The target is a DUF2007 domain-containing protein from Alphaproteobacteria.

Target sequence: MFVKLIFKSNNLVEISWVKHILDSNDIEFFVLDELMSINEGNISAIPVRILVKDNFMDKAKKLLSDELKKL

Starting nanobody, numbered sequentially: QVQLVESGGGSVQAGGSLRLSCAASGSTIRLRAMGWFRQAPGKEREGVAALDTLDGTTYYADSVKGRFTVSLDNAKNTVYLQMNSLKPEDTALYYCAAGRVGSRNYLDDSPKVYWGQGTQVTVSA

Predicted starting complex, target first:
């Protein structure tokens, strides 16, 4: 089963919000690099990334577009 | 349905403080997360602060850590954003957002995230 990137950000508020949206809609997701830098100051390191299974990509993209739309 | 009403915006000199409020009203639904986003002219909307209503965990953008504090009054279903040591770079339209507890009913197409209309914060140099 392949997983694909759906969202990435250095802003933990945005990461927490995307995780909430996916979880609320019962879409399994995986998070990379969230725990790598516990309390270090390596800020401009690799951003936190959220991935979903390939078969959920279209649903997840539509959902995030609908729920995170800009004004 | 849930309605979010922001208040507390305004104009202030750099170094000053403002406190934003966001009251959630409407039907009694369980909210999972409440938070603040902002958008300055010509920039993308960015997350500012958020609070998980179940365990009280808070999240902040790096640019506001140590200056802003998010908090919740459960009795009033109201989230606050205390903004101290304000800088001109904090000038933006601030939006309250709330996420509801998810439904396992896949036929439920109700909005999962609610947004307020925004309140303007302007910080003069």
């Amino acid at each position: 089963m392949f997983v694909k990137l759906i969202f990435k950000s250095n802003n933990l508020v945005e990461i927490s919000w995307v995780k909430h949206i996916l979880d609320s809609n019962d879409i399994e997701f995986f998070v990379l690099d969230e725990l790598m830098s516990i309390n270090e100051g390596n800020i401009s390191a690799i951003p936190v990334r959220i991935l979903v299974k390939d078969n959920f990509m279209d649903k997840a993209k539509k959902l995030l577009s609908d729920e995170l739309k800009k004004l | 349905q849930v309605q979010l009403v922001e208040s507390g915006g305004g104009s202030v000199q750099a170094g000053g403080s403002l406190r934003l409020s966001c009251a959630a009203s409407g039907s009694t639904i369980r909210l999972r997360a409440m938070g603040w986003f902002r958008q300055a002219p010509g920039k993308e909307r960015e997350g500012v602060a958020a609070l998980d209503t179940l365990d009280g965990t808070t999240y902040y953008a790096d640019s506001v850590k140590g200056r802003f504090t998010v908090s919740l009054d459960n009795a009033k279903n109201t989230v606050y954003l205390q903004m101290n040591s304000l800088k001109p770079e904090d000038t933006a339209l601030y939006y309250c957002a709330a996420g509801r507890v998810g439904s396992r009913n896949y036929l439920d197409d109700s909005p999962k995230v609610y947004w307020g209309q925004g309140t303007q914060v302007t910080v003069s140099a």

All structures and binding outcomes here are computed predictions, and none has been measured.

Q: The binder's K112, in CDR3, grazes target H20, S24, N25 and E67. Does predicted binding get worse or better with K112H?

A: Worse, most likely. The candidate has no reliable pose, so contacts cannot explain why. The starting design stays.

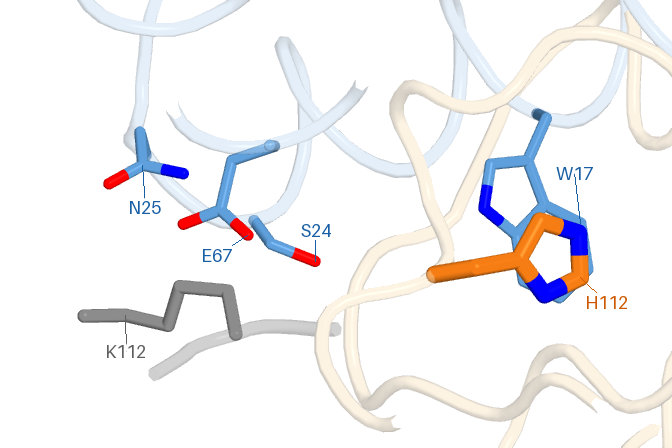
K112H laid onto the earlier pose near target S24, N25 and E67, with the old side chain gray, the new one orange and target residues blue. These views use one predicted model apiece and draw its polar contacts as dashes; some don't hold up in repeat predictions, and the text doesn't count them.

Q: In CDR1, R32 rests on target H20 and forms a salt bridge with D23, while G35 skims target W17. With R32Y and G35L, is predicted binding tightened or loosened?

A: Loosened, by the look of it, and no dependable pose emerges. Lost charge or added bulk could be responsible. Neither edit is kept.

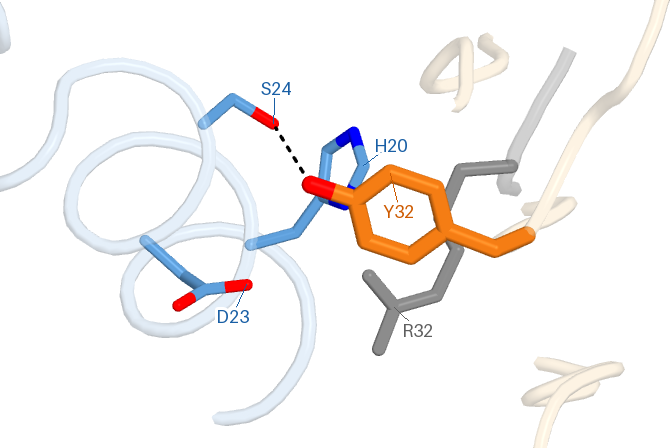
R32Y with target H20, D23 and S24.

Q: A33, in CDR1, lies against target W17. Is the A33I candidate predicted to bind more strongly than the best design so far?

A: Yes, much more strongly. I33 reaches target S16, W17 and H20, probably filling space that alanine leaves empty along the helix. Binder K112 gains contacts with target S24 and E67, though R32 loses its salt bridge. A33I is carried forward.

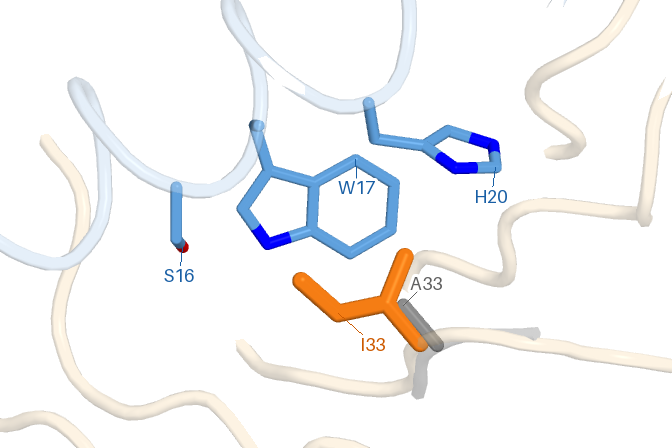
A33I with target S16, W17 and H20.

Q: I33 covers target S16, W17 and H20. K112 touches target S24, V113 touches W17, I21 and E67, and both make backbone hydrogen bonds to E67. Would I33E, K112G and V113L together be expected to bind better or worse?

A: Far worse, so all are dropped. E33 hydrogen-bonds to target S16 but leaves H20, G112 keeps only glancing contacts, and L113 stops packing against E67. Thinner packing may be the cause, but no single edit can be blamed.

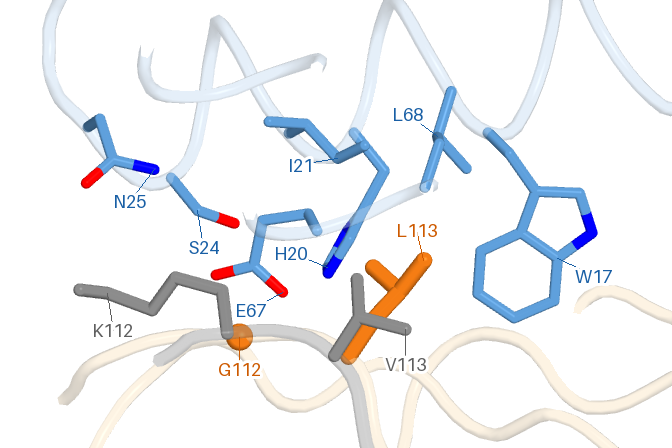
V113L and K112G with target W17, I21, S24 and E67.

Q: Y59, in CDR2, sits against target L12, V13 and S16, and A98, in CDR3, brushes W17. What is the expected outcome of Y59I with A98W?

A: Likely impaired binding, and both are discarded. I59 misses target S16, while W98 adds bulk without engaging W17 any further. The tyrosine's reach may matter, though the edits are not separated.

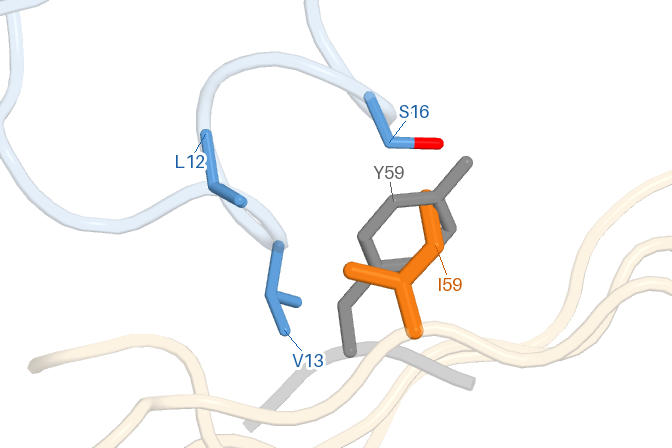
Y59I with target L12, V13 and S16.

Q: R100, in CDR3, makes a backbone hydrogen bond to target H20. Does R100N cost anything in predicted binding?

A: Yes, some binding is lost, so R100 stays. N100 only grazes target H20 and S24, and the hydrogen bond disappears. Since that bond uses the backbone, a shift in the loop is a plausible cause.

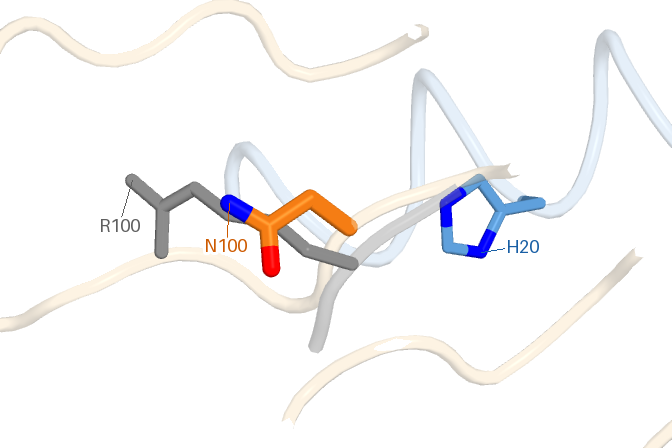
R100N with target H20.

Q: R32 leans on target H20, and S103, in CDR3, skims target S24 and D26. Does predicted binding get worse or better with R32K and S103T?

A: Better, most likely, and both are kept. K32 retains the positive charge and the contact with target H20, while T103 makes no consistent contact. The contacts do not explain the gain.

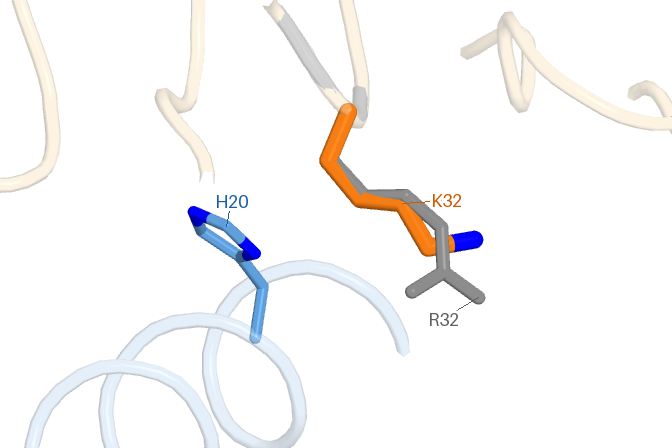
R32K with target H20.

Q: K32 touches target H20, I33 covers S16, W17 and H20, and R100's backbone bonds to H20. With K32R, I33K and R100N, is predicted binding tightened or loosened?

A: Tightened, by the look of it, and all three are carried forward. K33 keeps isoleucine's contacts and adds a hydrogen bond to target S16, plausibly because lysine combines a long nonpolar stem with a polar tip. N100 holds the backbone bond this time, and R32 only brushes target H20. Binder P111 settles against target S24 and N25, while R104 loses a salt bridge to target D26. The credit belongs to the combination.

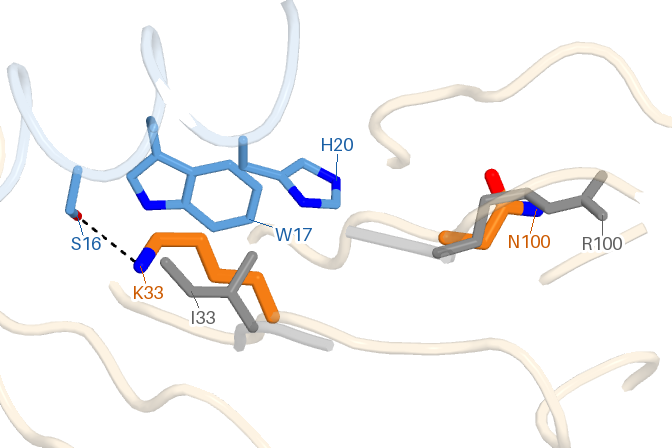
I33K and R100N with target S16, W17 and H20.

Q: K33 lies across target S16, W17 and H20 and hydrogen-bonds to S16, while A98 grazes W17. Is the candidate with K33I and A98Y predicted to be stronger than the best design so far?

A: No, much weaker, and it is set aside. The bond to target S16 goes, binder P111 leaves target S24 and N25, and Y98 still only grazes W17. Isoleucine served well earlier, so the bulky tyrosine is suspect, though not tested alone.

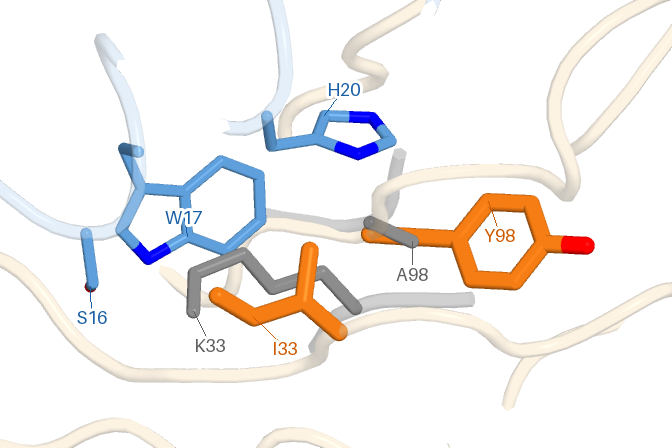
K33I and A98Y with target S16, W17 and H20.

Q: A50, in CDR2, lightly touches target V13, S16 and W17, and A98 skims W17. Would A50P with A98Q be expected to bind better or worse?

A: Far worse, with no trustworthy pose, so both alanines stay. Proline may distort the strand, or glutamine may not fit.

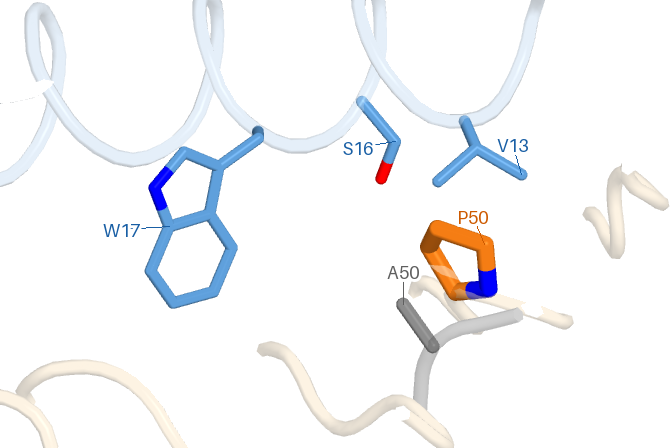
A50P with target V13, S16 and W17.

Q: R32 now just brushes target H20. What is the expected outcome of R32M?

A: Binding is likely much impaired, and R32 stays. M32 has no lasting target contact, and binder P111 leaves target S24 and N25. Arginine and lysine both serve here, suggesting that positive charge matters, perhaps because target D23 is nearby.

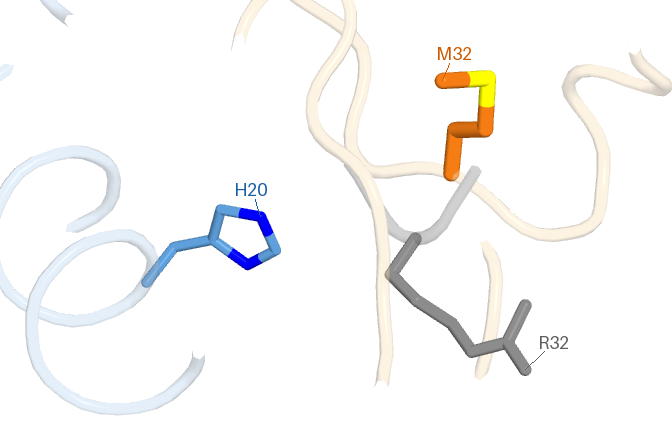
R32M with target H20.

Q: A50 skims target V13, S16 and W17, Y59 rests on V13 and S16, and V101, in CDR3, grazes H20 and S24. Do A50S, Y59D and V101I cost anything in predicted binding?

A: Yes, binding is lost, and none is kept. S50 packs against target V13 and hydrogen-bonds to W17, and I101 remains marginal. D59 loses target S16, as I59 did, again hinting that the long aromatic side chain helps.

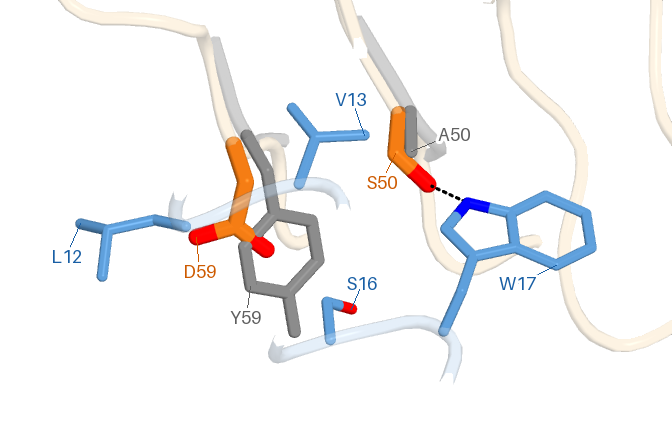
Y59D and A50S with target L12, V13, S16 and W17.

Q: G99, in CDR3, makes slight contact with target W17 and H20. Does predicted binding get worse or better with G99N?

A: Much worse, most likely, even though N99 presses against both target residues. The loop may need glycine's small size or backbone freedom, so G99 stays.

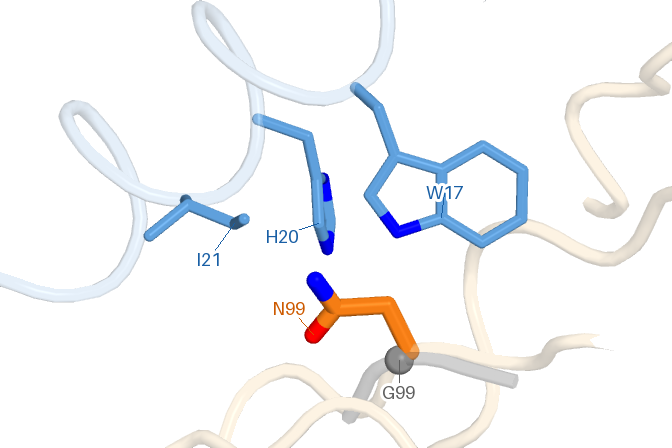
G99N with target W17, H20 and I21.

Q: G99 skims target W17 and H20, and V101 skims H20 and S24. With G99P and V101T, is predicted binding tightened or loosened?

A: Greatly loosened, by the look of it, and both are dropped. P99 meets target W17, H20 and I21, and T101 meets H20. However, binder N100 loses its backbone bond and P111 its packing, consistent with a loop that depends on glycine.

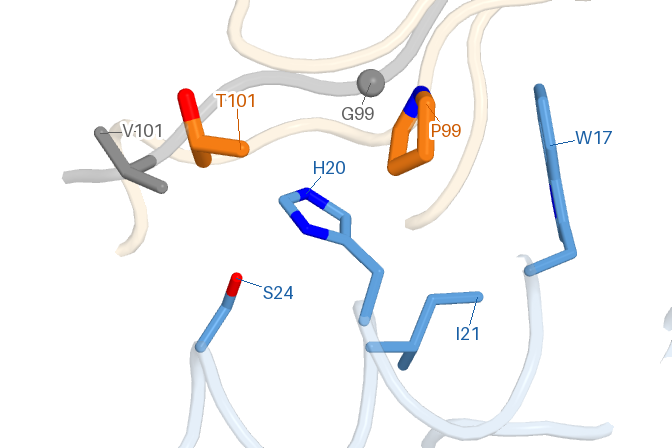
G99P and V101T with target W17, H20, I21 and S24.

Q: K33 spans target S16, W17 and H20, with a hydrogen bond to S16. Is the K33E candidate predicted to be stronger than the best design so far?

A: No, far weaker, so K33 stays. E33 still bonds to target S16 and touches W17 and H20, losing only the packing against S16. With such similar contacts, the negative charge is the likely problem.

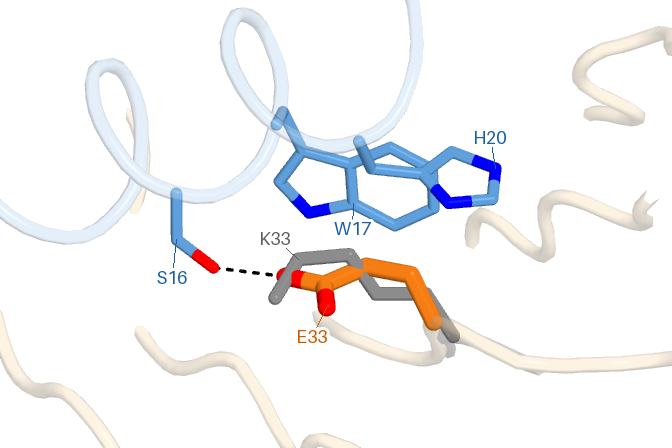
K33E with target S16, W17 and H20.

Q: K33 covers target S16, W17 and H20, and K112 grazes E67. V113 sits against target W17, I21 and E67, with a backbone bond to E67. Would K33W, K112H and V113N together be expected to bind better or worse?

A: Far worse, with no reliable pose, and none is kept. K112H already hurt alone, tryptophan may crowd the helix, and asparagine probably suits valine's nonpolar site poorly.

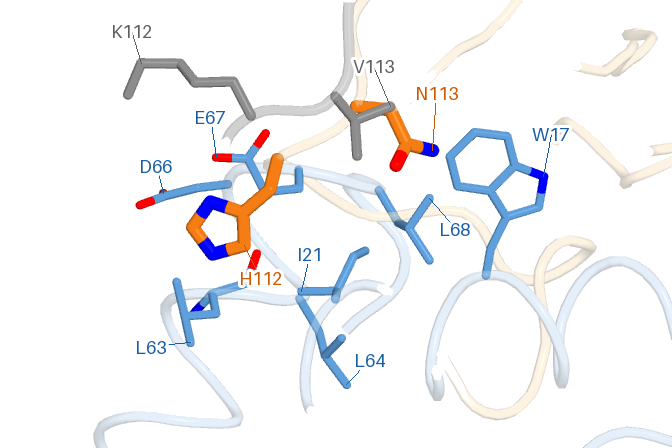
V113N and K112H laid onto the earlier pose, near target W17, I21, E67 and L68.

The best design overall differs from the start by A33K, R100N and S103T, and is predicted to bind far better, with a confidently modelled interface.

Final sequence: QVQLVESGGGSVQAGGSLRLSCAASGSTIRLRKMGWFRQAPGKEREGVAALDTLDGTTYYADSVKGRFTVSLDNAKNTVYLQMNSLKPEDTALYYCAAGNVGTRNYLDDSPKVYWGQGTQVTVSA

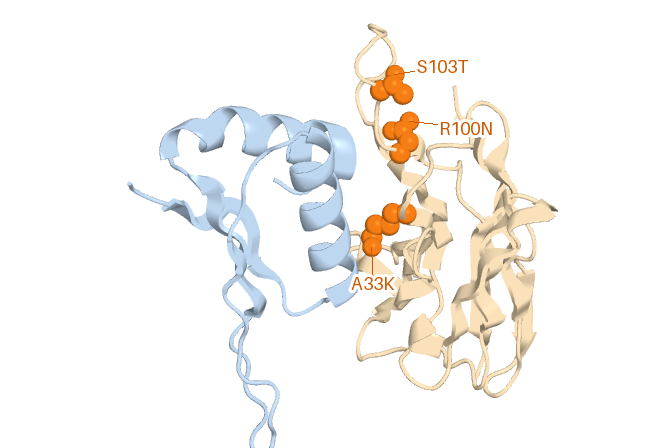
The final complex, with the target pale blue, the binder pale orange and side chains that differ from the start as orange spheres.

The predictions favor a binder that surrounds target W17 with nonpolar surface, here from F37, A97, V113 and the stem of K33. Position 33 does well with isoleucine or lysine spanning target S16, W17 and H20, and position 32 with a positive charge. The binder's aromatic Y59 covers target V13 and S16, P111 meets S24 and N25, and W115 meets L68. Hydrogen bonds involving backbone atoms tie binder G47 to target N11 and E14, N100 to H20, and V113 and W115 to E67.

The predictions disfavor glutamate at binder position 33, methionine at 32, histidine at 112 and replacing G99. Larger residues at 98 and shorter ones at 59 also fare poorly, though they are tried only alongside other edits.